# Recognizing a mixed charged and nonpolar surface on an RRM protein

Arginines favor water or acidic partners, while aromatic rings and proline favor nonpolar cover. A site that sets them side by side asks a binder to meet both demands in a small space. Such a site lies on an RRM domain-containing protein from Emiliania huxleyi, approached here with a helical minibinder of 75 residues. Nothing was assayed: all structures and effects on binding are model predictions.

Target: MVDVEESLEESLERAGPSTHRLHIDGLPSDVSDAELARRFTPFGEVREASVIRGADGACRGFGYVSLHAAPPEVARCIKAYTGTRWRGKRLAVAPASEDYMTRDAGQEQPA

Starting binder: SKETERAIEKAKKEAEEKMELFQEMHEIVDKLISSERKRRLIKAAMILTFIKSQKASLEELFDKYMEVFKKYENQ

This is the structural model for those sequences.
């Protein structure tokens, strides 16, 4: 049964806290990096927080948070905030697209 | 005085922000807590927190709400 060995690897991957990069859409246009960081502190240690805005004040309010937490807390964070409002804006929180950044850089990077 | 008027305006803005935070916390509770009884208890505790923390900053209030939430979720 090949699936048993994959389950063990998944179980080990779920052990303990690690740093997770989260993508946050629907950020309020007036939110700062510090406020973004503080909003996520209940779920773990915030290592970085960045609000990304379009040039010239375009309403491109999204950002990233690097959260150091165990996987269940990261899941709770995503569930807690996605679809809720912050200053009237509806948030969407998801894991950042780390599979290219992490695995391509570590294994092979053909360009 | 102008100083008093500015203080009143600041207090009103902070109160509006605290009301908004309170509503946001209720949405979070609804998303994370499946037990209706536990949701009611946490929301009641948040009301008490709001009342007892009338002079707390917005940041202090958020921390207190998350402490209450975490406490009940771990019971």
């Amino acid at each position: 049964m090949v699936d048993v060995e994959e389950s063990l690897e998944e179980s080990l991957e779920r052990a303990g806290p690690s740093t997770h990069r989260l993508h946050i859409d629907g950020l309020p246009s007036d939110v700062s990096d510090a406020e973004l960081a503080r909003r996520f502190t209940p779920f773990g240690e915030v290592r970085e927080a960045s609000v990304i805005r379009g040039a010239d004040g375009a309403c491109r309010g999204f950002g990233y948070v690097s959260l150091h937490a165990a996987p269940p807390e990261v899941a709770r964070c995503i569930k807690a905030y996605t679809g809720t409002r912050w200053r009237g804006k509806r948030l969407a929180v998801a894991p950042a697209s780390e599979d290219y950044m992490t695995r391509d850089a570590g294994q092979e990077q053909p360009a | 005085s102008k100083e008093t008027e500015r203080a009143i305006e600041k207090a009103k803005k902070e109160a509006e922000e605290k009301m908004e935070l309170f509503q946001e916390m209720h949405e979070i509770v609804d998303k994370l807590i499946s037990s209706e009884r536990k949701r009611r208890l946490i929301k009641a505790a948040m009301i008490l927190t709001f009342i007892k923390s009338q002079k707390a900053s917005l940041e202090e209030l958020f921390d207190k709400y998350m402490e209450v939430f975490k406490k009940y979720e771990n019971q």

The target's helices present R38, R39, P42, F43, R76, K79, A80 and Y81, and an adjoining stretch of strand and loop runs from T82 to G88. The binder meets them with helices 1 and 3. Swaps always name binder residues, and each variant is made from and compared with the reference, the best design so far.

## The outer arginines and the target's helices

The first variant is E20Y+D63M. In the starting binder, E20 on helix 1 rests against the target's R87, and D63 on helix 3 forms a salt bridge with its R38. The variant is expected to be a much weaker binder, and no reliable pose emerges. Removing an acid beside each of these arginines probably costs electrostatic attraction, though the share of each swap is unknown.

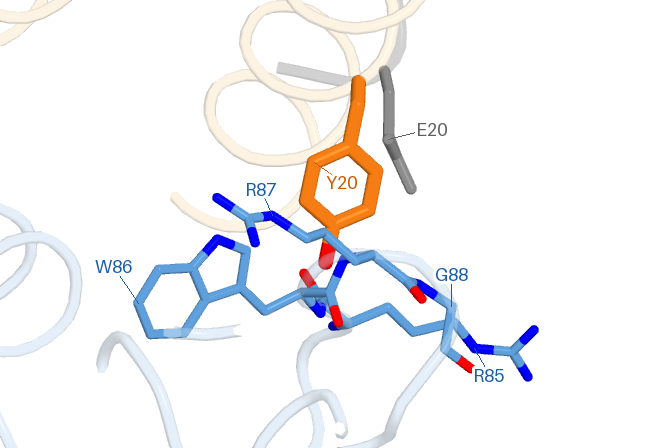
E20Y is overlaid on the earlier design's pose near R85, W86, R87 and G88, with the old side chain gray, the new one orange and the target's residues blue. These views use one predicted model apiece and draw its polar contacts as dashes; the text goes by what most predictions agree on, which may be fewer bonds.

L32K+E60A changes a helix 1 leucine that packs against the target's R76, K79 and A80, and a helix 3 glutamate that only grazes R38. A large drop in affinity is expected. The binding mode becomes uncertain, plausibly because lysine puts a positive charge between basic target residues, where leucine offered nonpolar cover.

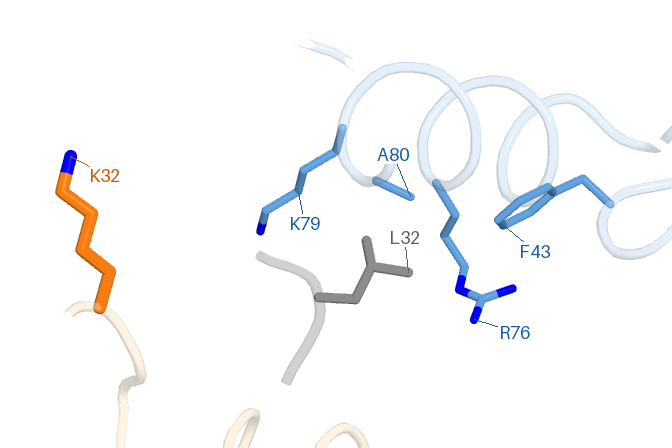
L32K is superposed on the earlier pose beside the target's F43, R76, K79 and A80.

In K31Y+M66I, the original lysine hydrogen-bonds to the backbone of the target's T82 and lies along G83 and T84, while the methionine covers P42. These swaps are expected to reduce affinity sharply, and the model cannot place the variant with confidence. Both replace a long, flexible chain with a stiffer shape that may not reach the same partners.

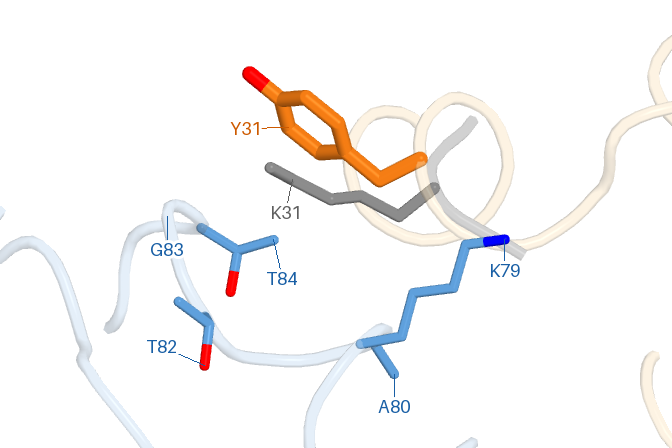
K31Y is laid onto the earlier pose near the target's K79, A80, T82, G83 and T84.

D63G+F69I replaces the aspartate paired with the target's R38 and a phenylalanine that brushes R76. The result is expected to be a far weaker binder, with no dependable pose. Glycine cannot form the salt bridge and tends to destabilize helices, although F69I may also contribute.

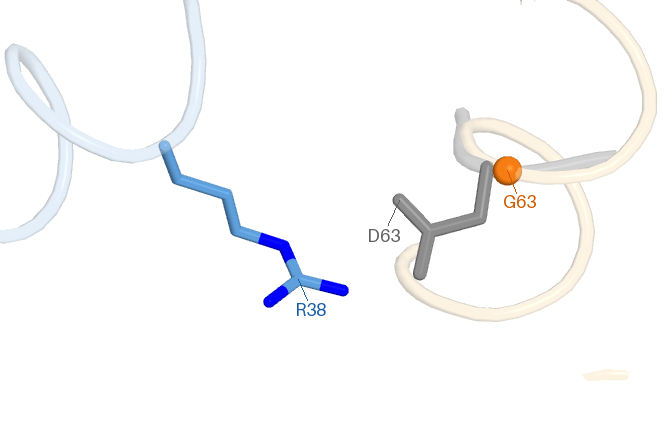
D63G is shown on the earlier pose opposite the target's R38.

L32I+M66R alters the leucine against the target's R76, K79 and A80 and the methionine over P42. It is expected to lower affinity greatly, and its placement is unresolved. Arginine seems a poor cover for proline on an already basic surface, and isoleucine, branching nearer the backbone, may not fit where leucine does.

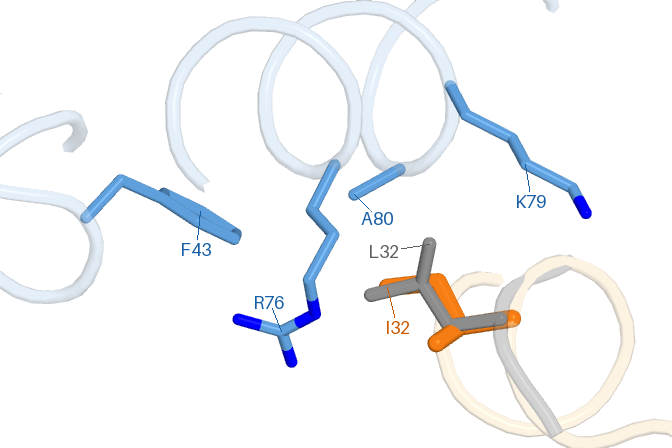
L32I is overlaid on the earlier pose among the target's F43, R76, K79 and A80.

A44E+M66W combines a helix 2 position that has no steady target contact with the methionine over the target's P42. This variant is expected to be a much stronger binder, and it becomes the reference, carrying both swaps forward. W66 packs on F43 as well as P42, while E44 stays clear of the target. The broad indole ring probably covers this patch better than methionine does, but an indirect effect of E44 cannot be excluded.

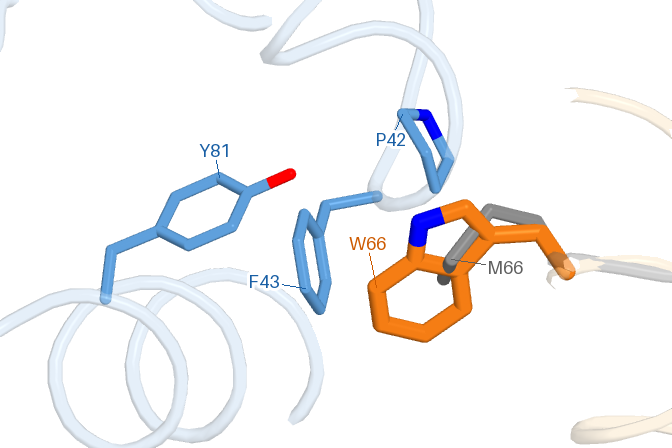
M66W is shown with the target's P42, F43 and Y81.

## The strand edge and the helix 3 face

In the new reference, the binder's E20 only skims the target's R87 and G88, and L21 skims R39. E20Q+L21F is expected to reduce affinity. Both new side chains keep the same marginal contacts, which therefore do not explain the loss. One possibility is that a negative charge near R87 helps even without close contact.

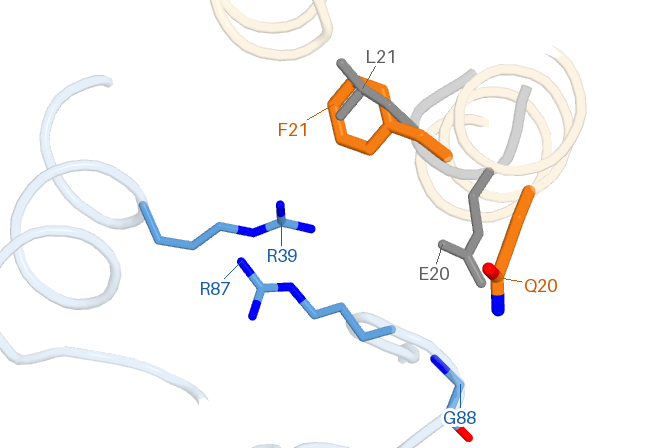
E20Q and L21F are shown with the target's R39, R87 and G88.

E24D+E60Y shortens a well-connected helix 1 glutamate: E24 forms a salt bridge with the target's R39, packs on R85 and W86, and hydrogen-bonds to the R87 backbone. The binder's E60 has no lasting contact. Affinity is expected to be essentially unchanged, so the reference stays. D24 packs on T84 and R85, engaging R85 through a salt bridge and a hydrogen bond to its backbone, while Y60 remains off the interface. The binder's E17 also pairs with R87, and its E20 packs on R85. The new interactions appear to offset those lost.

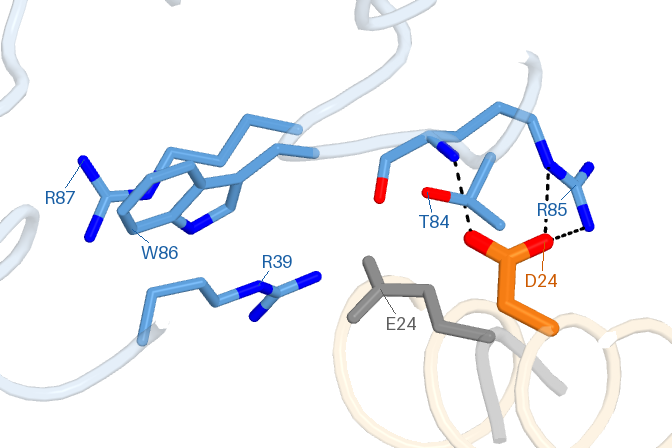
E24D is shown with the target's R39, T84, R85, W86 and R87.

E20R+E59M replaces the glutamate at the fringe of the target's R87 and G88 and a helix 3 glutamate lying against R38. This is expected to be a much weaker binder, and no convincing pose is found. Reversing one negative charge and removing another, both beside arginines, probably makes the surfaces less complementary.

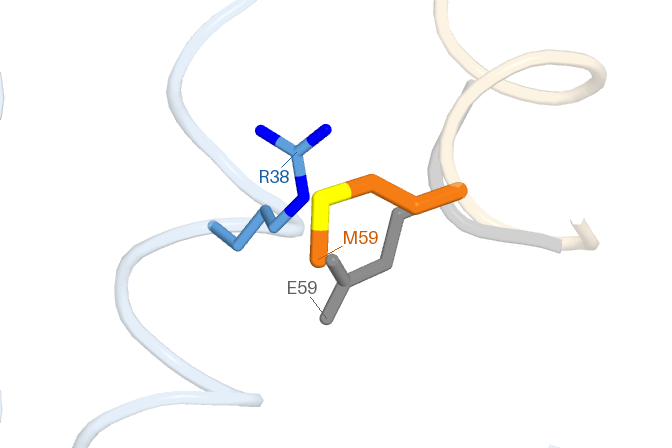
E59M is superposed on the earlier pose next to the target's R38.

W66V+F69E exchanges the tryptophan over the target's P42 and F43 and the phenylalanine at the edge of R76. The pair is expected to reduce affinity severely, leaving no trustworthy pose. Valine is probably too short to cover the patch, in keeping with the other variants at position 66. Losing F69 may also disturb the binder's own packing.

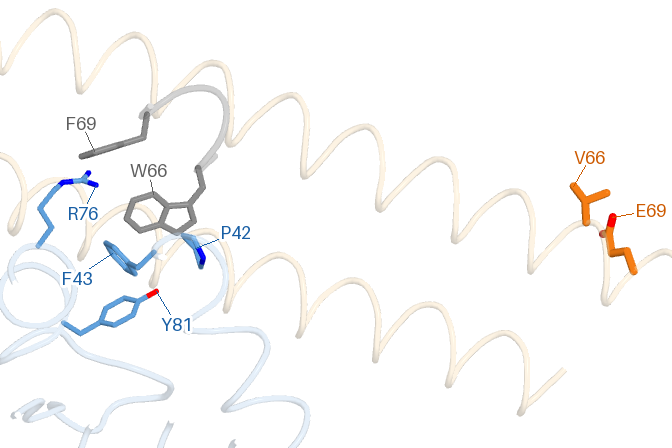
W66V and F69E are laid onto the earlier pose with the target's P42, F43, R76 and Y81.

E27Q+F62Y makes two conservative swaps. E27 on helix 1 packs on the target's T84 and holds R85 by a salt bridge and a hydrogen bond to its backbone; F62 on helix 3 packs on R39 and P42. The variant is expected to be a weaker binder. Q27 retains only a glancing contact with T84. Y62 keeps its packing and adds hydrogen bonds to Y81 and the R39 backbone, and the binder's K31 gains a backbone hydrogen bond with K79. These additions may fail to repay the lost hold on R85, or the cost of taking a hydroxyl out of water.

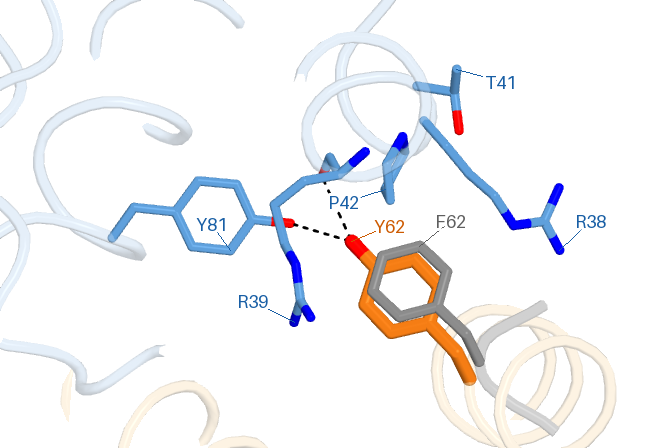
F62Y is shown with the target's R38, R39, T41, P42 and Y81.

E24M+Y72I replaces the glutamate linking the target's R39 to R85, W86 and R87, along with a helix 3 tyrosine that makes no steady contact. The swaps are expected to enhance affinity greatly, and both pass into a new reference. M24 packs on the target's Y81 and T84, while I72 remains out of contact. Nearby, the binder's E17 gains a salt bridge with R87, and its E20 packs on R85 and W86. Methionine may add nonpolar contact while neighboring acids take up the basic edge. Aspartate prompted similar rearrangements without a net gain, which supports a role for the packing on Y81, but Y72I is never tested separately.

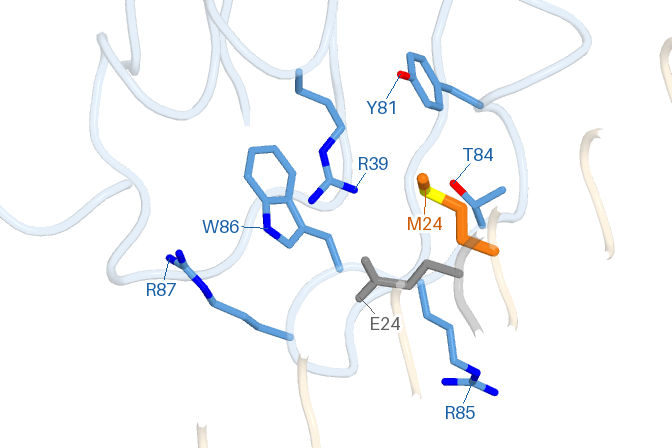
E24M is shown with the target's R39, Y81, T84, R85, W86 and R87.

## Helix 1 along the loop and the target's helix

The binder's E20 now packs on the target's R85, W86 and R87 and hydrogen-bonds to the backbone of R87 and G88. K70, on helix 3, packs on P42 and hydrogen-bonds to its backbone. Against this reference, E20V+K70L is expected to reduce affinity. V20 scarcely reaches R85, L70 only brushes P42 and R76, and the binder's L32 loses contact with F43. Neither new side chain can form hydrogen bonds, a likely reason for the looser fit.

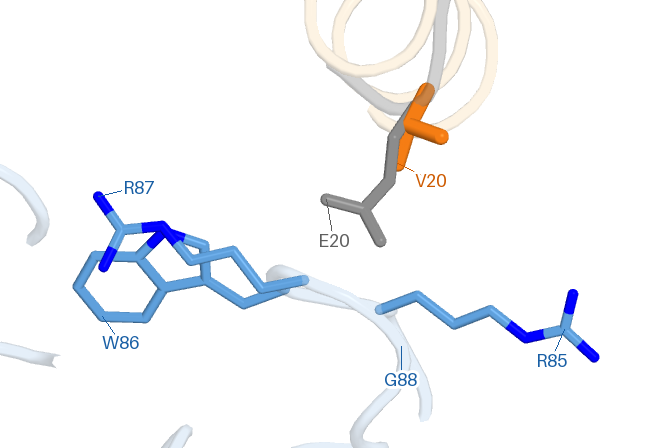
E20V is shown with the target's R85, W86, R87 and G88.

L32K+K70L changes the leucine seated among the target's F43, R76, K79 and A80, together with the lysine bonded to P42. It is expected to be a far weaker binder, and no pose can be assigned confidently. Both variants containing L32K fare very poorly despite different partner swaps, which suggests that a positive charge is ill suited here.

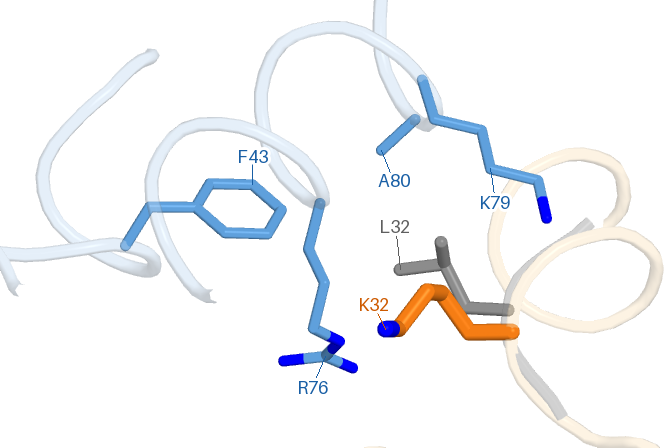
L32K is overlaid on the earlier pose with the target's F43, R76, K79 and A80.

E17H+L32Y alters that same leucine and the helix 1 glutamate that packs on and forms a salt bridge with the target's R87. A large reduction in affinity is expected. H17 still touches R87 but loses the salt bridge, and Y32 packs only on R76. The pose shifts, and the binder loses the packing of K31 on A80 and the salt bridge from its E73 to R76. Tyrosine may be too bulky for the leucine's place, with the lost acid possibly adding to the cost.

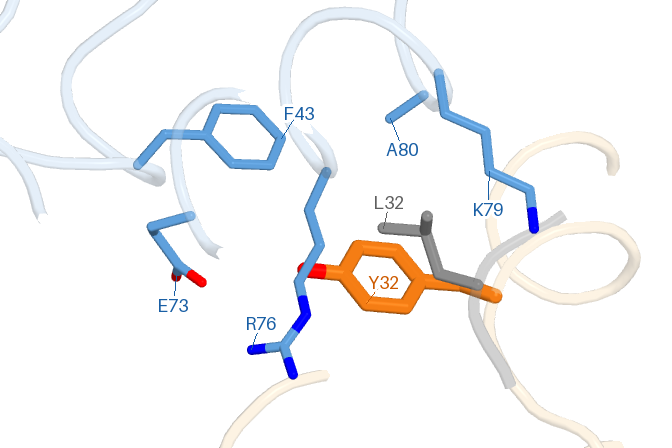
L32Y is shown with the target's F43, E73, R76, K79 and A80.

In K31E+E59Q, the original lysine packs on the target's K79 and A80 and makes hydrogen bonds involving the backbone with K79, A80 and T82. The glutamate packs on R38 and shares a backbone hydrogen bond with it. This variant is expected to be a weaker binder. E31 keeps only its packing on K79, and Q59 only its packing on R38. Lysine can donate hydrogen bonds to backbone carbonyls and glutamate cannot, which may outweigh any attraction to K79; neutralizing E59 may also matter.

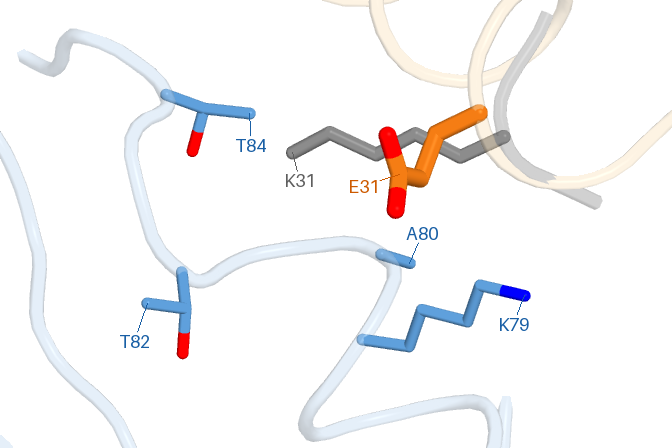
K31E is shown with the target's K79, A80, T82 and T84.

## The assembled interface

The best design overall carries E24M+A44E+M66W+Y72I. It has a confidently modelled interface and is expected to be a much stronger binder than the starting design.

Final binder: SKETERAIEKAKKEAEEKMELFQMMHEIVDKLISSERKRRLIKEAMILTFIKSQKASLEELFDKYWEVFKKIENQ

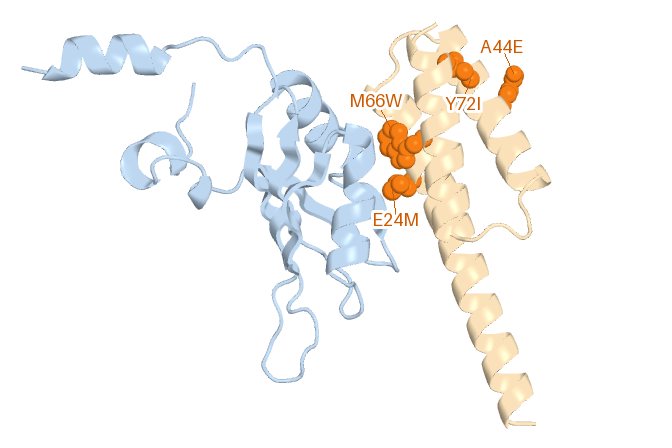
The whole final complex is shown with the target pale blue, the binder pale orange and the side chains that differ from the start as orange spheres.

Because every variant pairs two swaps, the preferences at single positions are inferences. The predictions favor a nonpolar center: a large aromatic at binder position 66 over the target's P42, F43 and Y81, methionine at 24 against Y81 and T84, and leucine at 32 among F43, R76, K79 and A80. The binder's I28 and F62 complete this cover.

Around that center, they favor acids facing the target's arginines: the binder's E17 and E20 by R87, E59 and D63 by R38, and E73 by R76. Lysines suit binder positions 31 and 70, where they can reach the target's backbone. The predictions disfavor stripping those outer acids, putting a positive charge at 20, 32 or 66, enlarging 32 or shrinking 66.